# Tuning a minibinder against an arsenical resistance operon repressor

The starting design was a helical minibinder of 78 residues, and the modelling could not settle on how it sat against its target, an arsenical resistance operon repressor from Actinomycetes.

Target sequence: MSEDVTIATRQRRTKAPGDADCGTDPLCCVPLGDAGFTEADAERVANVLKAMGDPARVRVLALIRGALSGEVCVGELVEPLGLSQPTVSHHLRVMTEAGLLRRERRGSWAWYSINADRLAEIRTLLA

Starting design: SEFEELFDPSVFDEDIDDDEMFFKIMRQMYKIYRKMGAENWELMERFWEKHFGDSGMSFKRMMRMAEKMFGNDPDIDQ

This is the structural model for those sequences.
Amino acid sequence: MSEDVTIATRQRRTKAPGDADCGTDPLCCVPLGDAGFTEADAERVANVLKAMGDPARVRVLALIRGALSGEVCVGELVEPLGLSQPTVSHHLRVMTEAGLLRRERRGSWAWYSINADRLAEIRTLLA
Amino acid sequence: SEFEELFDPSVFDEDIDDDEMFFKIMRQMYKIYRKMGAENWELMERFWEKHFGDSGMSFKRMMRMAEKMFGNDPDIDQ
């Protein structure tokens, strides 16, 4: 169909006010991205991405997204994943500790949902 | 009641995490259901709501999950 060659998104990288001329300064560094992105931010994002980097944990995310309420307990994951309850609980713990999931106790049960704020942060960074 | 005599509450005294406790309770409820039969559904449901009503897990949802997990377990009727 039509190719979308958008002039509105063809912003040349313009030199911002205050940019140094790196051609004359051998130690000059162009700032990498948003000046507010810290080493702590990188560690937080890396931990979330590492928690996602397992096929079982990707499947956990998919199952939680498919749940009508947007949340599950451990028992609801055991059968569709084909894993033992301790193995599923291990995955949930890894994902919760990394901040990818939220865990809420209700009475005797723990309920798990996706931490939408953390995913939004990552999506914004990687967009 | 017979159900209360069959349910072993010692699971609440174990040093285990919430996920393991949930699994043990669900298995125990399902074993008792198999022994008592469907005619005792309302008694079991009232027991569930009394003890786990604040969990967000209905008796019906829990039993459906238990059937998937334990329905073919050869040891379930011991």

Every structure and every effect on binding described here came from computation, not experiment. Each mutant was built on the best design so far and compared with it. All changes were in the binder, and any residue named with a number above 70 belongs to the target.

## D13N

This change swapped an acid for an amide in the binder's second helix. Without a reliable starting pose, D13 had no assignable partners. By the model's reckoning, the mutant bound about as well as the start, which was retained. N13 formed no lasting contact with the target.

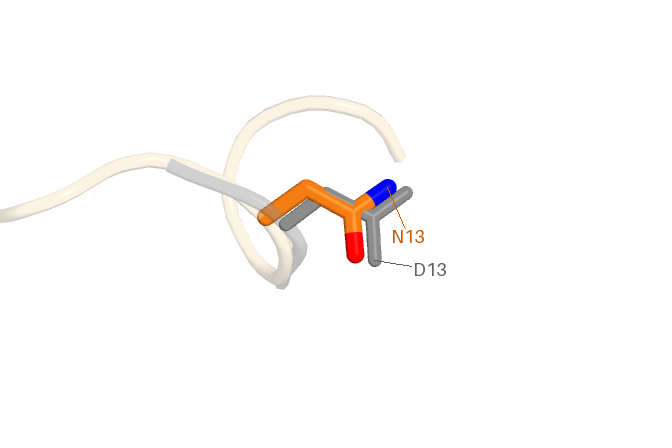
D13N, with the old side chain gray and the new one orange; target residues, blue in these close-ups, are too distant to be drawn here. Here and below, any dashes link polar atoms that lie close in one sampled model; the discussion ignores those that don't recur across predictions.

## F22E

In the third helix, the aromatic F22, whose partners were likewise unknown, became glutamate. The mutant's affinity was estimated to be far higher than that of the start, making it the best design so far.

The binder now had a defined position, with E22 lying against target W109 and hydrogen-bonding to the backbone of A110, both in a strand. A carboxylate can accept a hydrogen bond from an exposed backbone NH, which a phenyl ring cannot do in the same way. That bond probably helped fix the helix in place.

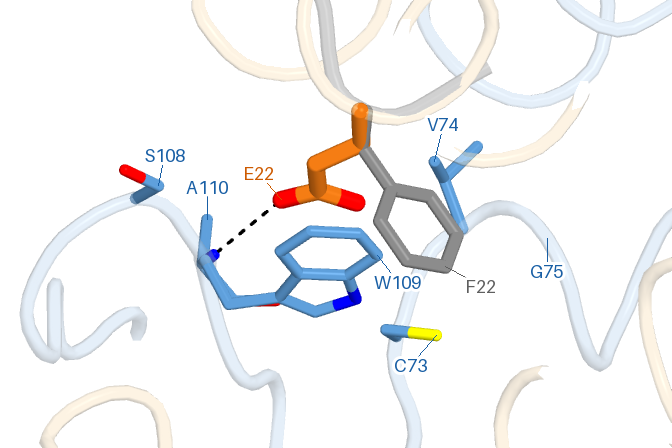
F22E beside target C73, V74, W109 and A110.

## E22Q

Glutamine replaced E22, which had touched target W109 and bonded to the A110 backbone. This mutant was expected to bind less tightly than the best design so far, so glutamate stayed. Q22 kept both interactions, and binder D19 gained contact with target Y112. Since the two side chains are nearly the same shape, the charge probably mattered, perhaps by strengthening the hydrogen bond.

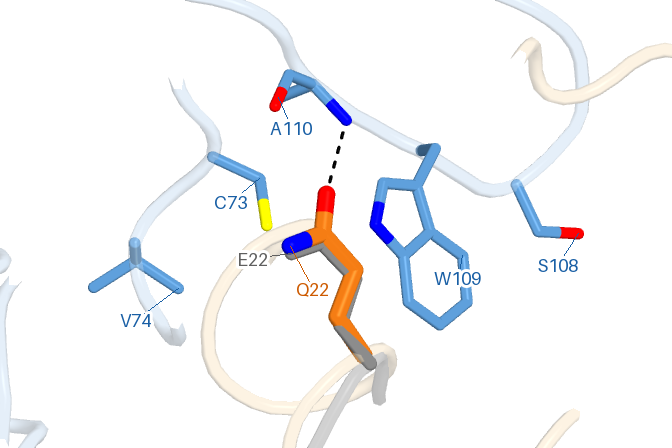
E22Q beside target S108, W109 and A110.

## E22D

Aspartate shortened the same side chain, the partner of target W109 and A110, by one carbon. As I read the prediction, this was a large loss for binding, and it was dropped.

D22 retained both partners. Elsewhere, binder M26 left target W109, while binder D19 and M57 picked up target Y112 and C73, respectively. The shorter acid may have reached the backbone only by pulling the binder into a poorer fit.

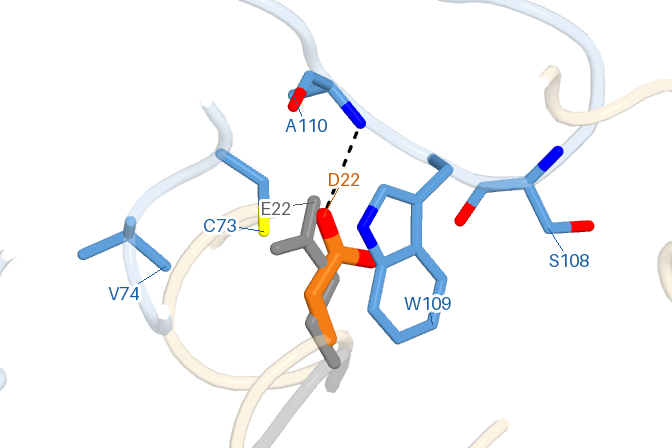
D22 in place of E22, near target V74, W109 and A110.

## D54Y

D54, a binder loop residue that only grazed target R106 and G107, became tyrosine. The model judged this a much weaker binder than the best design so far, and it was set aside. Y54 rested on R106, and binder M57 reached target C73. These added contacts do not explain the loss, though a bulky ring may have suited the loop poorly.

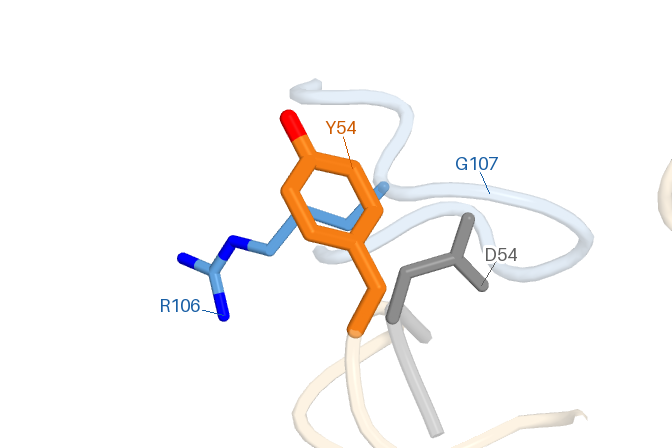
D54Y beside target R106 and G107.

## D19I and R61S

In the third helix, D19 had touched target V74 and hydrogen-bonded to S89. In the fifth, R61 had formed a salt bridge with target E76 and leaned on W111. With isoleucine and serine in their places, estimated affinity fell far below that of the best design so far, and neither was kept.

I19 touched V74, Q85 and S89 but could not supply the hydrogen bond, while the short S61 had no stable partner. Either loss could have been responsible.

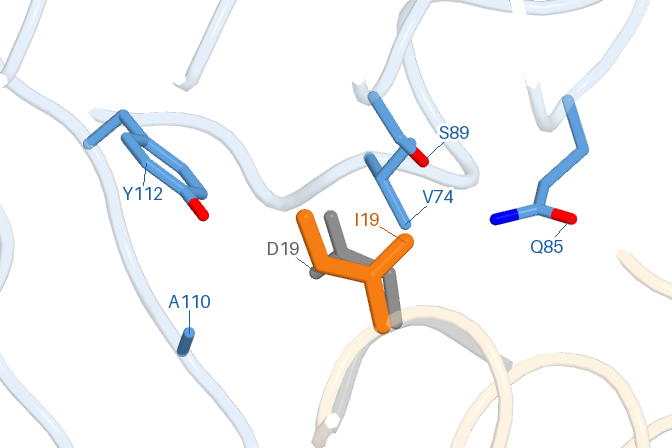
D19I among target V74, Q85, S89 and Y112.

## E22M

Methionine, flexible and nonpolar, took over from E22 at target W109 and A110. The mutant was predicted to bind far less tightly than the best design so far and was discarded. It could no longer be placed reliably on the target, suggesting that length without a good hydrogen-bond acceptor was insufficient.

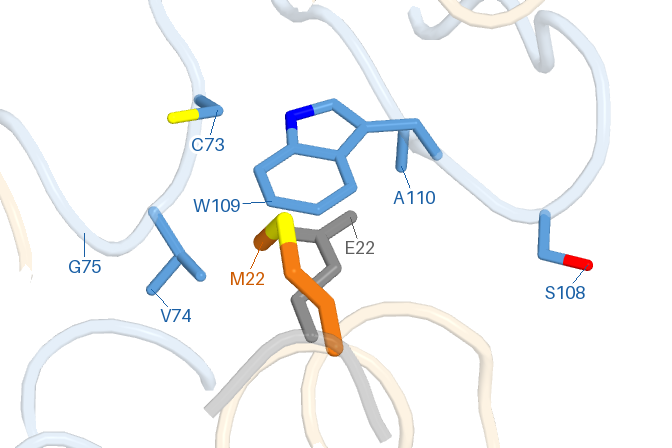
E22M beside target C73, G75, W109 and A110.

## E22I

Here the glutamate that met target W109 and A110 became the branched, hydrophobic isoleucine. I took the computed result as a large loss for binding, and E22 remained. As with phenylalanine and methionine, no dependable pose emerged, which again pointed to a need for a polar tip.

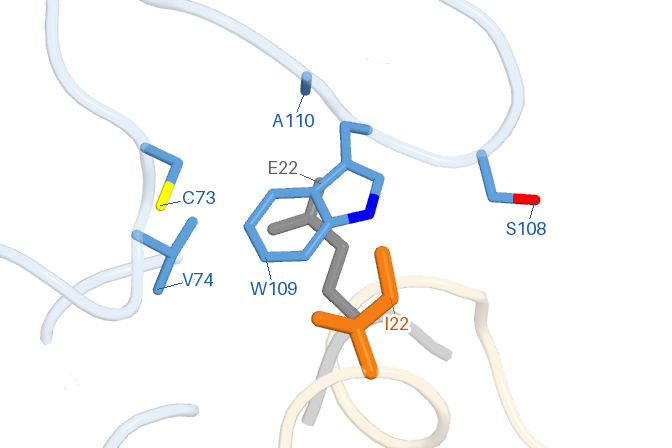
E22I beside target V74, W109 and A110.

## M21R and M69I

M21, in the third helix, had no consistent target contact and became arginine. M69, in the fifth, had rested on target G75 and became isoleucine. By the model's reckoning this was a stronger binder, and both changes joined F22E in the best design so far.

I69 touched V78 as well as G75 on a target helix, a plausible hydrophobic gain. R21 sat near the similarly charged target R105, and binder M26 lost contact with W109. The contacts made I69 the likelier contributor, but neither change was tested alone.

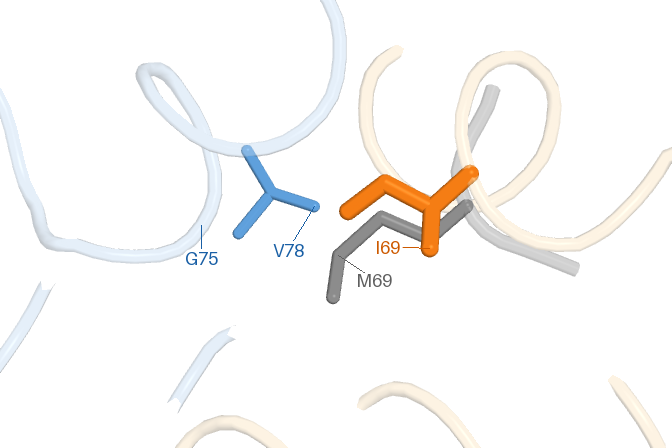
M69I beside target G75 and V78.

## E22W and K68A

Tryptophan replaced E22, the partner of target W109 and A110, and alanine replaced K68, which had lain against target E79 from the fifth helix. Affinity was estimated to be far lower than that of the best design so far, and the pair was dropped.

W22 touched C73 and W109 without the backbone hydrogen bond, and A68 hardly reached E79. Other contacts shifted too, with binder M57 leaving W109. The earlier mutants cast suspicion on W22, although A68 may have shared the cost.

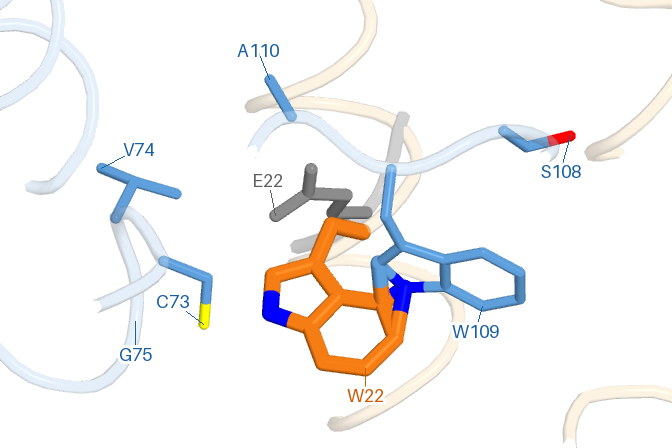
E22W beside target C73, W109 and A110.

## D18M

D18, in the third helix, had formed salt bridges with target R103 and R105. With methionine there, the mutant was expected to bind about as well as the best design so far, which stayed unchanged.

M18 lay along target R105, S108, W109 and A110. Binder F23 also reached V78, and binder R21 was no longer close to R105. New packing and reduced repulsion may have offset the missing salt bridges.

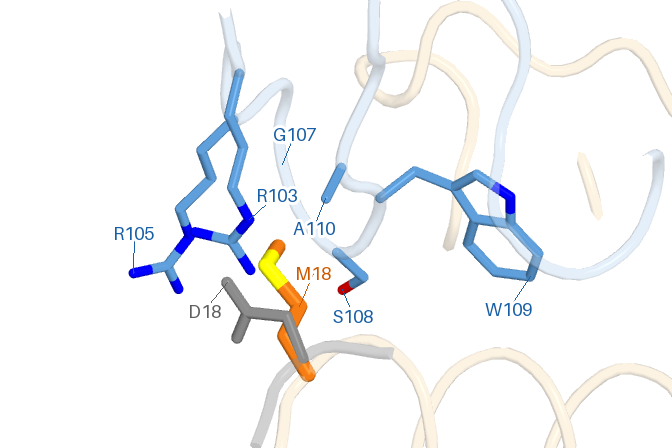
D18M among target R103, R105, S108 and W109.

## W48L and D54S

W48, in the fourth helix, had pressed against target W109, while D54 had skimmed R106 and G107. They became leucine and serine. To my eye the prediction showed a loss for binding, and neither was carried forward.

L48 had no persistent contact, and S54 just brushed R106. Binder F52 and M62 came into contact with W109, but perhaps could not replace the large indole ring. A contribution from D54S could not be excluded.

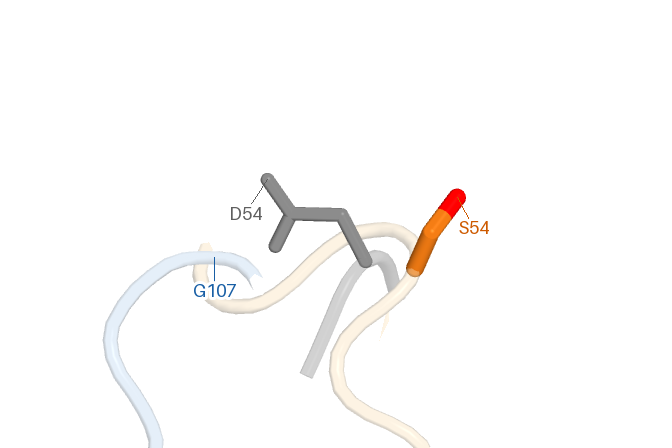
D54S beside target G107.

## D54F and S55M

Two loop neighbours changed together, to phenylalanine and methionine. D54 had been at the fringe of target R106 and G107, whereas S55 had touched W109 and made a backbone hydrogen bond with W111. The model rated this a much weaker binder than the best design so far, so both were rejected.

F54 met G107, and M55 spread across R106 through W109 with the backbone bond intact. Binder F12 replaced F52 against target S108. Two larger side chains may have crowded the loop, but their effects could not be separated.

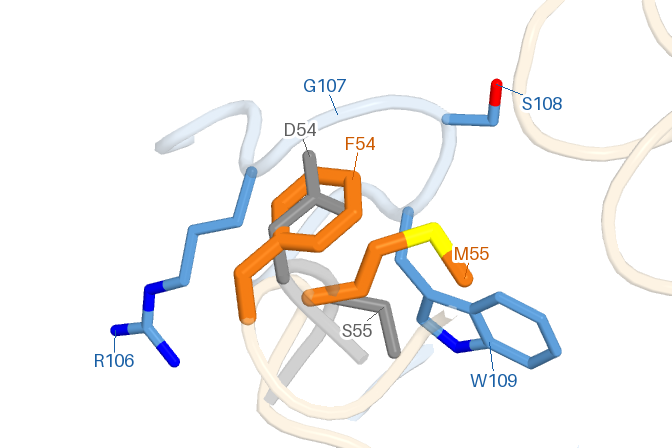
S55M and D54F beside target R106, G107, S108 and W109.

## D19L and S55R

Leucine replaced D19, which had touched target V74 and hydrogen-bonded to S89 and Y112. Arginine replaced S55, the partner of W109 and W111. Estimated affinity was far below that of the best design so far, and the pair was abandoned.

The pose became too uncertain to read contacts from. Leucine cannot make aspartate's hydrogen bonds, and arginine would bring bulk and positive charge toward an arginine-rich stretch of the target, so either might have hurt.

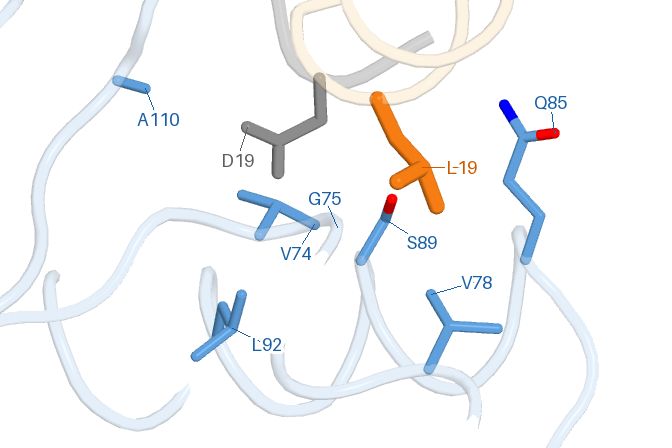
D19L among target V74, Q85, S89 and L92.

## F23M

F23, in the third helix, had rested against target Q85 and became methionine. The mutant was predicted to bind more tightly than the best design so far and took its place.

M23 still touched Q85. Binder E22 gained a hydrogen bond to target W109 and binder M26 returned to that residue, although I69 lost target V78. Exchanging a rigid ring for a flexible chain probably let the helix settle more closely, so the benefit may have come through its neighbours.

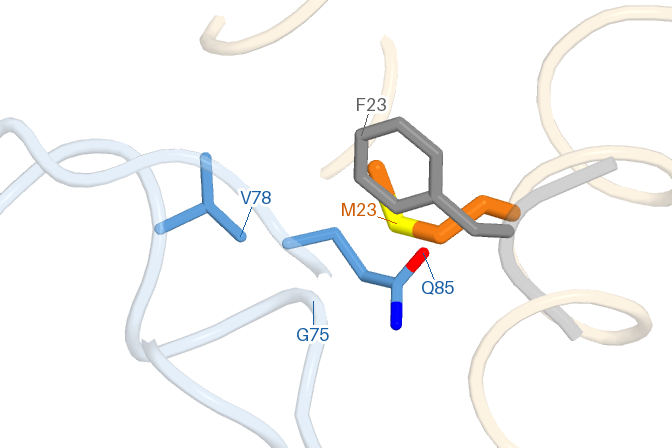
F23M beside target G75, V78 and Q85.

## F12L

F12, in the second helix, had made only glancing contact with target S108. I read the prediction for leucine as a non-event for binding, and phenylalanine stayed. L12 had no regular partner, consistent with a position outside the main interface.

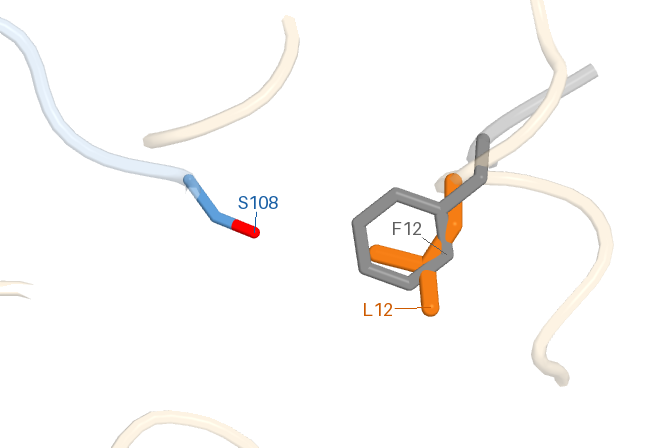
F12L beside target S108.

## I25S

I25, in the third helix, had packed against target W109 and became the small, polar serine. By the model's reckoning this was a weaker binder than the best design so far, and it was not kept.

S25 fell out of contact. Binder E22 also lost its hydrogen bonds to W109 and the A110 backbone, bonding to the target G75 backbone instead. Isoleucine probably both covered W109 and helped hold the glutamate in register.

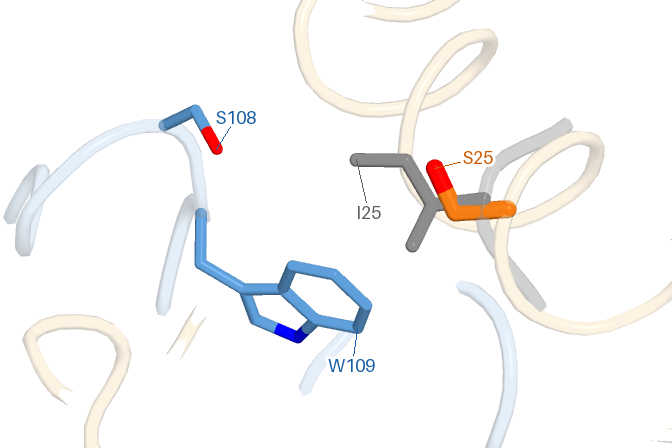
I25S beside target S108 and W109.

## D54K

Lysine reversed the charge of D54, in the loop just within reach of target R106 and G107. Affinity was estimated to be close to that of the best design so far, which was retained. K54 brushed the same residues. The earlier cost of tyrosine therefore seemed to come from its ring more than from removal of the acid.

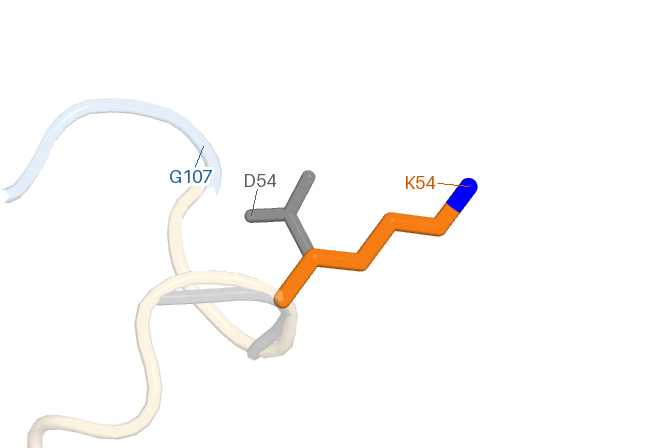
D54K beside target G107.

## M57L

M57, a loop residue lying against target W109 and W111, became leucine. The mutant was expected to bind about as well as the best design so far, and methionine stayed. L57 touched both tryptophans, suggesting that either medium-sized hydrophobic side chain could fill the space.

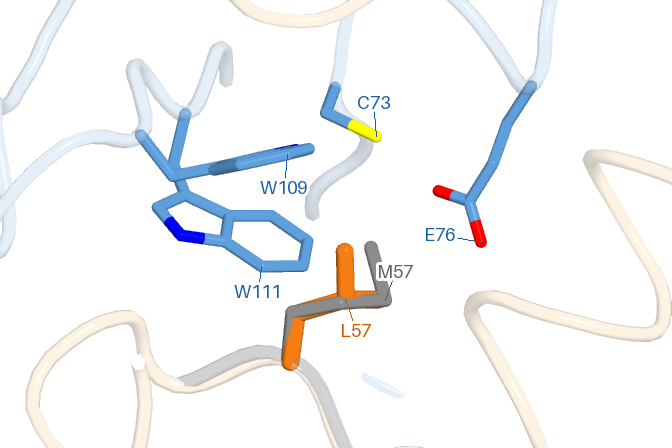
M57L among target C73, E76, W109 and W111.

## The final design

The overall best design carried F22E, M21R, M69I and F23M. It was predicted to bind far better than the start, with a confidently modelled interface.

Final sequence: SEFEELFDPSVFDEDIDDDEREMKIMRQMYKIYRKMGAENWELMERFWEKHFGDSGMSFKRMMRMAEKIFGNDPDIDQ

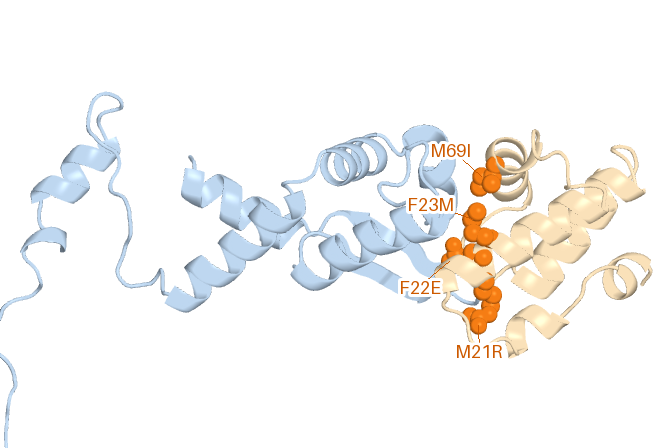
The whole final complex, with the target pale blue, the binder pale orange and the side chains that differ from the start as orange spheres.

## What this target wants from a binder

Above all, the predictions favored glutamate at binder position 22, with the charge and reach to engage target W109 and the A110 backbone. They also favored hydrophobic cover around target W109 and W111, supplied by binder I25, M26, W48 and either methionine or leucine at 57. Methionine was preferred to phenylalanine at 23, and I69 and R21 were favored as a pair.

Polar contacts flanked this core: binder D19 bonded to target S89 and Y112, binder R61 to E76, and the small binder S55 made a backbone bond with W111. These were changed only in pairs, all unfavorable, so keeping them is the cautious reading. Position 18 accepted either an acid for salt bridges or methionine for packing.

The predictions argued against shortening or neutralizing E22, shrinking the hydrophobic residues around W109, and putting an aromatic ring at 54, even where such changes added contacts.